Tuning a minibinder against hypoxanthine phosphoribosyltransferase

A phenylalanine in a loop near the end of the chain is the one aromatic residue in this site on hypoxanthine phosphoribosyltransferase from Jiulongibacter sediminis. The site also takes in a helix with both polar and nonpolar side chains, and some strand residues. The binder is a helical protein of 73 residues. All structures and changes in binding described here come from computation, not measurement.

Target sequence: MITIKDKKFVSLIPKDVLESRIEILAQQLNKEFKGKNPLLIGILNGSFMFLSELSKHLDFQCEISFVKVKSYENMHSSGLVTELIGLTENIENRDVIIVEDIVDTGLTLNRILPDFDKKKPNSIKIVTMLFKESAFKGNYRPDFKAFVIDDVFVAGYGLDYNGYGRNLNQIVKVSD

Starting binder: MESIEEILDRLDEAVENNEEFRQVLRLLKAAARRLEKDGDPDGEEEFEDILEAFMKAYGADDVDDLVEYLRRR

Here is the predicted structure of the unmutated complex.
């Protein structure tokens, strides 16, 4: 039982299983991207811990960068995703790996990936730590995923509850 | 050759009284159900990857080792 602010959480994916799966996922990327010098782009804030752990196990030359976007929640400006930290690298003819903490509806990627496509990369692949397959309705399905989970609220390993819990070393789910 | 169902039965017995690992076992069972329901070869890869992660996390070389480790916990 872990308390984050006003809610109680229970373990969903313990640290050692989580990090072992991330290492196995990294070996899949090693096979796929050997010799390709890809650019990894983490989607901030949530991807930071997953990308950090994943990258320790990569054995190919790569660059690592981040972008940060803001979703609009107001009625009159809803639906636009605003770039808060933009991509500074030129991705034309590059192999690009998008790194997400969680893909649930897929709508965030629907907003940002068309703009990346316009820059004519060689390829875009999506790697996520968590995938809520049952909630997914986006145009860009993950190519690699560490875990498929049920449609439950989760925190930890970069994922927050009201700003807190990102530094937990495991994935937890809200307790009833 | 041991089937997915046989592996799950052995693991289910081994973690019967250990709630810490039952959530990981649920992830394995969910992967098995996706494979059975859809016939999706990705579901078999998902099951094998989670099982390998479970074994690697606890230094087990195979399912027999993993079952023995879990029974001690």

The binder's second and third helices face the target, covering that phenylalanine, F147, and the target helix around V17, S20 and R21. Every mutation is in the binder, and each mutant is compared with the parent sequence, meaning the best design up to that point.

In which direction does A53->N push binding? Sharply downward, by prediction. In the third helix, A53 rests against the target's S20 and R21, whereas the asparagine mutant has no reliable bound structure. A longer polar side chain probably fits poorly so close to the target helix.

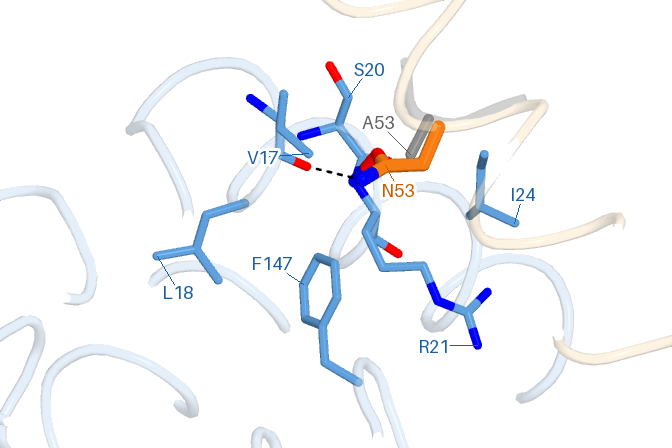
A53->N near the target's V17, S20 and R21, with the old side chain in gray, the new one in orange and target residues in blue. Throughout, dashed lines are the polar contacts of just the one model drawn; the text goes by what most predictions agree on, which may be fewer bonds.

Is R34->M worth making? Probably not; binding is predicted to fall steeply. R34, in the second helix, lies against the target's V148, and with methionine the complex cannot be modelled with confidence. Methionine could offer similar nonpolar contact, so the missing positive charge may matter, with the target's E133 nearby.

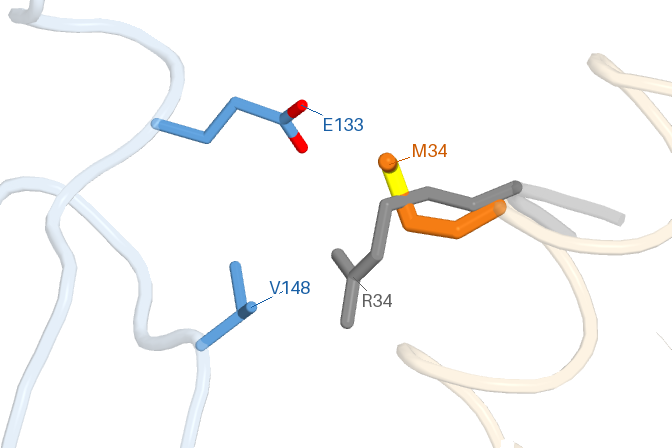
R34->M beside the target's E133 and V148.

What does A53->R do to affinity for the target? It greatly lowers the predicted affinity. Alanine's fit against the target's S20 and R21 again gives way to an uncertain placement of the binder. Arginine likely crowds the spot, and it brings a positive charge toward R21.

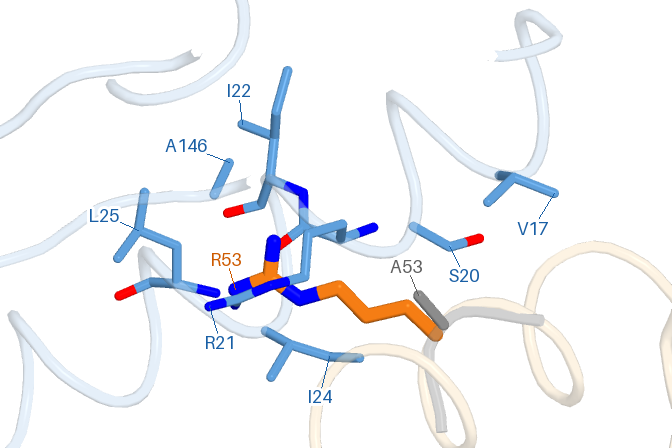
A53->R among the target's S20, R21 and I24.

Which way does E52->Q move binding? Nowhere; the prediction stays about where it was. E52, in the third helix, leans on the target's I24, while glutamine only grazes it. Neither the charge nor that contact seems important, and the parent sequence is kept.

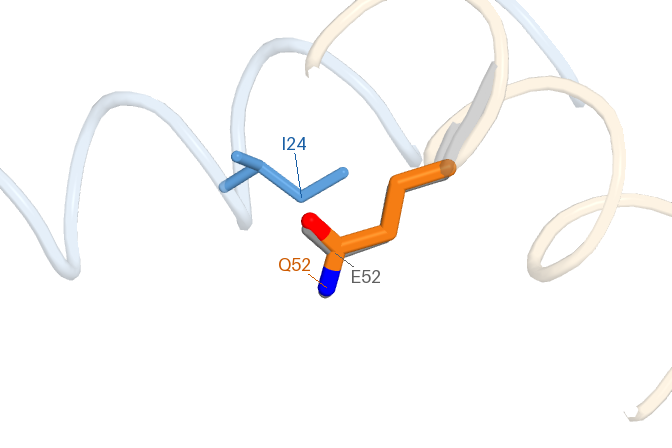
E52->Q next to the target's I24.

Are E20->Q and E52->L worth making together? Not for binding; little change is expected. In the second helix, Q20 settles against the target's P14, which E20 only brushed. L52 keeps the contact with the target's I24, and the binder's D49 now reaches I24 too. The added contact brings no evident benefit, so neither mutation is kept.

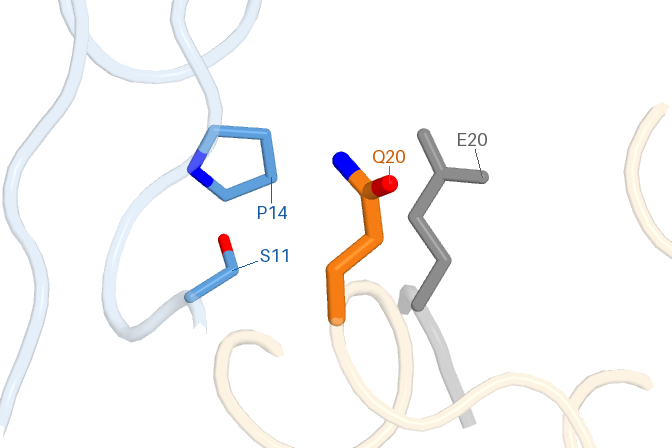
E20->Q near the target's S11 and P14.

How does E45->K affect affinity? It leaves the predicted affinity essentially unchanged. Both side chains, in the third helix, merely skim the target's Q28, and the binder's D49 again picks up the target's I24. The charge reversal is probably tolerated because the position lies at the rim of the interface. It is not carried forward.

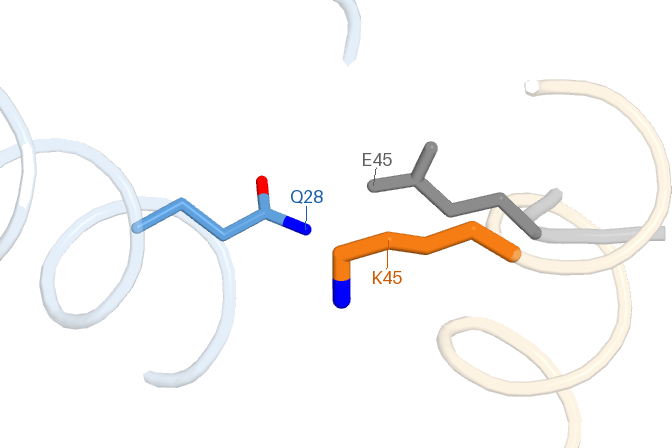
E45->K beside the target's Q28.

Where do E46->I and E52->M together send binding? Far downward, in the prediction. The two third-helix glutamates touch the target's V148 and I24 respectively, and the double mutant finds no convincing position on the target. Since position 52 accepts glutamine and leucine, suspicion falls on E46->I, but neither mutation is tested alone.

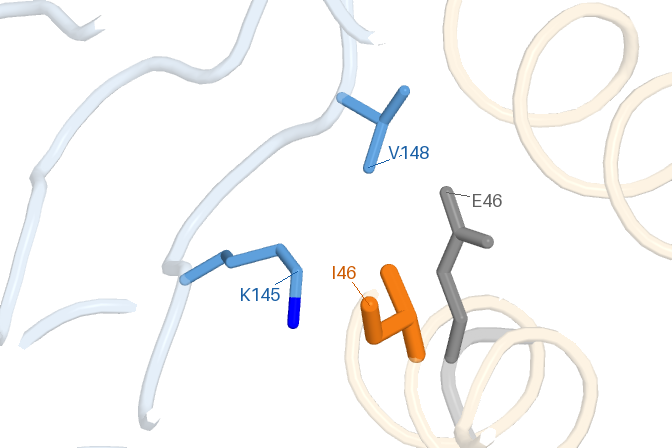
E46->I near the target's K145 and V148.

Would I50->Q pay off? Probably not; a large loss of binding is predicted. I50, in the third helix, sits against the target's F147, and no dependable complex emerges with glutamine. An aromatic face favors a hydrocarbon partner, and a polar amide there would likely be shielded from water without good hydrogen bonds in return.

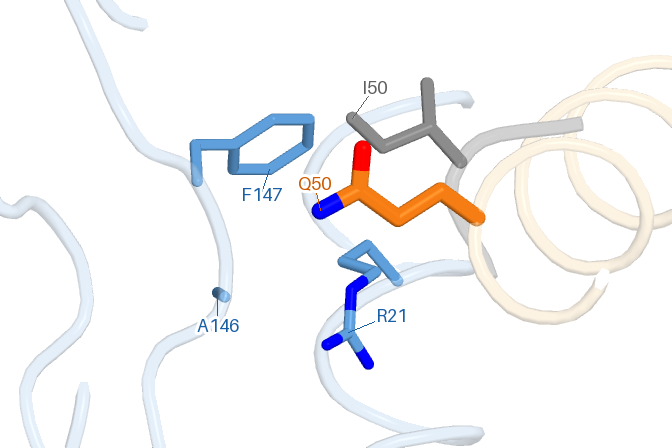
I50->Q by the target's R21, A146 and F147.

What does A30->G do to affinity? It raises the predicted affinity. Neither residue at this second-helix position makes a lasting contact with the target. Elsewhere, the binder's D49 gains the target's I24 and its K56 stops packing against the target's E23. The D49 contact also appears in neutral mutants, so the contacts do not explain the gain. G30 joins the parent sequence.

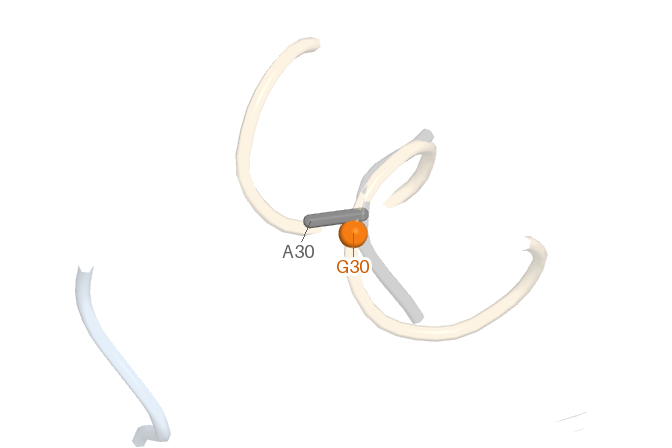
A30->G, with no target residue close enough to be drawn.

In which direction do Q23->F and R34->N push binding? Steeply downward, by prediction. In the parent sequence, Q23 of the second helix touches the target's L12, and R34 now forms a salt bridge with the target's E133 besides touching V148. The mutant's binding mode is unresolved. Losing arginine's charge and reach would fit the R34->M result, but the phenylalanine may contribute as well.

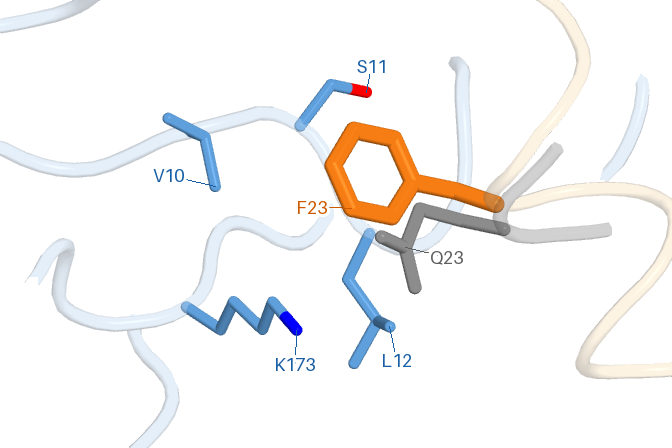
Q23->F near the target's V10, S11, L12 and K173.

Is A57->D a change worth having? Probably not; binding is expected to drop heavily. A57, in the third helix, nestles against the target's D16 and V17 while its backbone hydrogen bonds to S20. Aspartate yields no trustworthy bound structure, plausibly because it forces extra bulk and a negative charge up against D16.

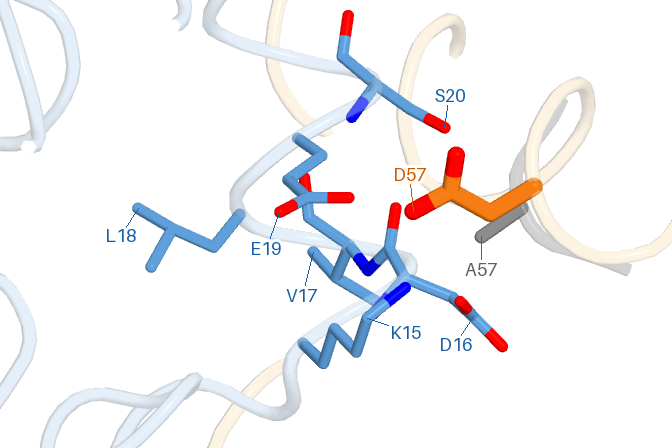
A57->D among the target's D16, V17 and S20.

What does A57->V do to affinity? It lowers the predicted affinity by a wide margin. Valine still touches the target's D16 and V17, but the backbone hydrogen bond to S20 now comes from the binder's A53. The binder's K56 loses the target's S20, and its Y58 loses V17. The branched side chain seems to nudge the helix out of its seat.

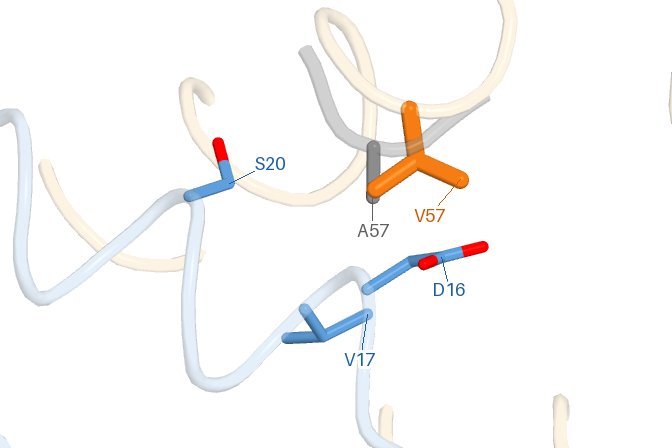
A57->V against the target's D16, V17 and S20.

Which way does A57->S move binding? Downward in the prediction, though less than aspartate or valine. Serine keeps the contacts with the target's D16 and V17, hydrogen bonds to their backbone, and also bonds to S20. These bonds may not repay the cost of taking a hydroxyl out of water, and serine favors helices less than alanine does. A57 stays.

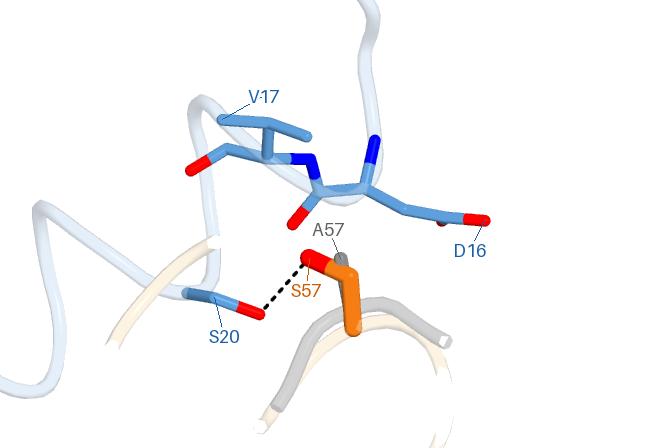
A57->S with the target's D16, V17 and S20.

Are E45->R and A53->T worth making as a pair? Probably, yes. A gain in binding is predicted. R45 lies against the target's Q28, replacing a hydrogen bond that E45 makes in the parent sequence. T53 keeps the target's S20 and R21 and adds V17. The binder's K56 regains the target's E23, while its Q23, L27 and E46 lose the target's L12, I13 and V148, respectively.

Threonine is shorter than asparagine or arginine and has a methyl group to offer V17, which may be why it fits. The gain cannot be assigned to either mutation alone, and both enter the parent sequence.

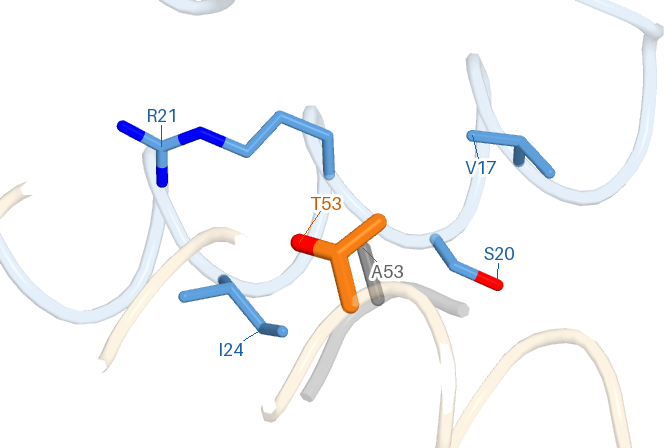
A53->T among the target's V17, S20, R21 and I24.

How does I50->V affect affinity? It lowers the predicted affinity. Valine still meets the target's F147, the binder's L27 recovers the target's I13, and the binder's D38 is no longer close to the like charge of the target's E133. Despite those changes, being one carbon shorter probably leaves F147 less well covered. I50 is retained.

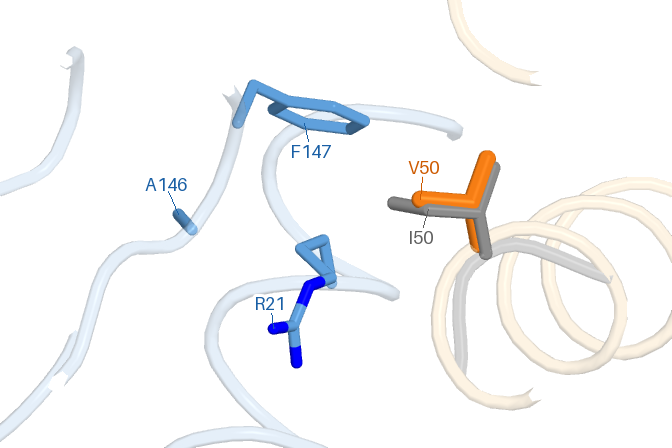
I50->V by the target's R21, A146 and F147.

In which direction does R22->Q push binding? Upward, by prediction. Neither side chain at this second-helix position holds a steady contact with the target. The binder's Q23 returns to the target's L12, and its D38 is no longer close to the target's E133. Any benefit appears indirect, and the contacts leave its cause unsettled. Q22 becomes part of the parent sequence.

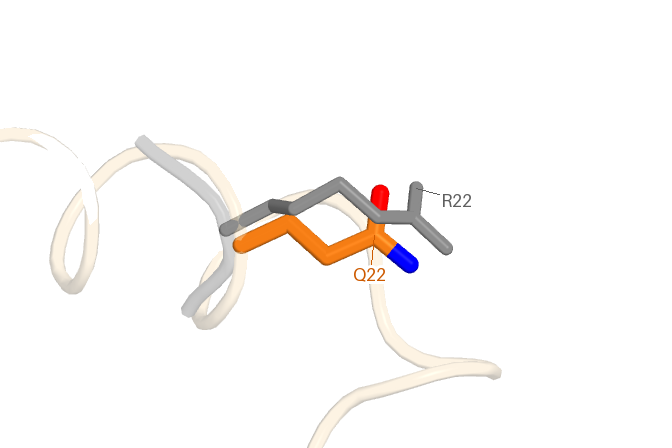
R22->Q, with no target residue near enough to be shown.

Is Q23->R worth making? Probably, yes; binding is predicted to improve. Q23 touches the target's L12 and hydrogen bonds to its K173. Arginine instead lies against the target's V10 and hydrogen bonds to the backbone of S11, while the binder's L27 regains the target's I13. A long side chain ending in hydrogen bond donors seems well suited to this stretch of strand. R23 is kept.

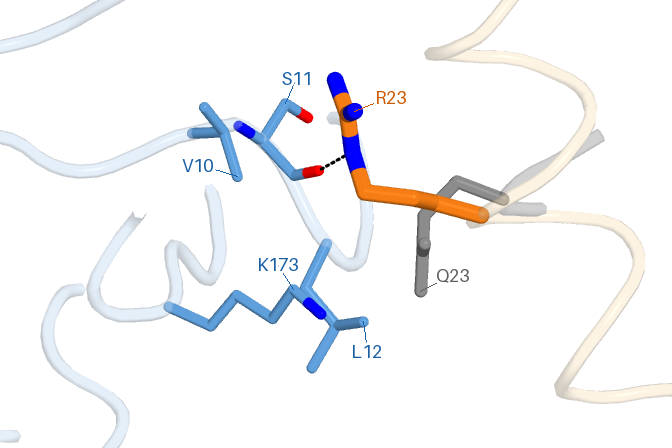
Q23->R near the target's V10, S11, L12 and K173.

This last mutant is the best overall, carrying R22->Q, Q23->R, A30->G, E45->R and A53->T. Its interface is modelled with confidence, and its predicted binding is far better than that of the starting binder.

Final binder: MESIEEILDRLDEAVENNEEFQRVLRLLKGAARRLEKDGDPDGEREFEDILETFMKAYGADDVDDLVEYLRRR

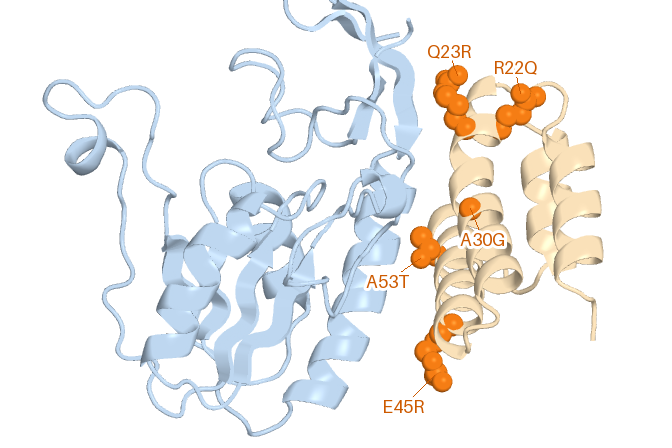
The whole final complex, with the target in pale blue, the binder in pale orange and the side chains that differ from the start as orange spheres.

The predictions favor a binder that brings compact side chains to the target helix: alanine at 57 against D16 and V17, and alanine or threonine at 53 against S20 and R21. They favor isoleucine at 50 on the target's F147, arginine at 34 by V148 and E133, and arginine at 23 along V10 and S11. Glycine at 30 and glutamine at 22 help without steady contact, and positions 45 and 52 tolerate some variety.

The final model also sets the binder's V24, L27, F54 and Y58 on the nonpolar surface formed by the target's I13, P14, V17 and F147. Salt bridges join the binder's D49 and K56 to the target's R21 and E23, though none of these six binder positions is varied. The binder's D38 ends up near the like charge of the target's E133 once more, at unknown cost.

The predictions argue against asparagine or arginine at 53, aspartate, valine or even serine at 57, a polar or smaller residue at 50, and giving up the arginine at 34.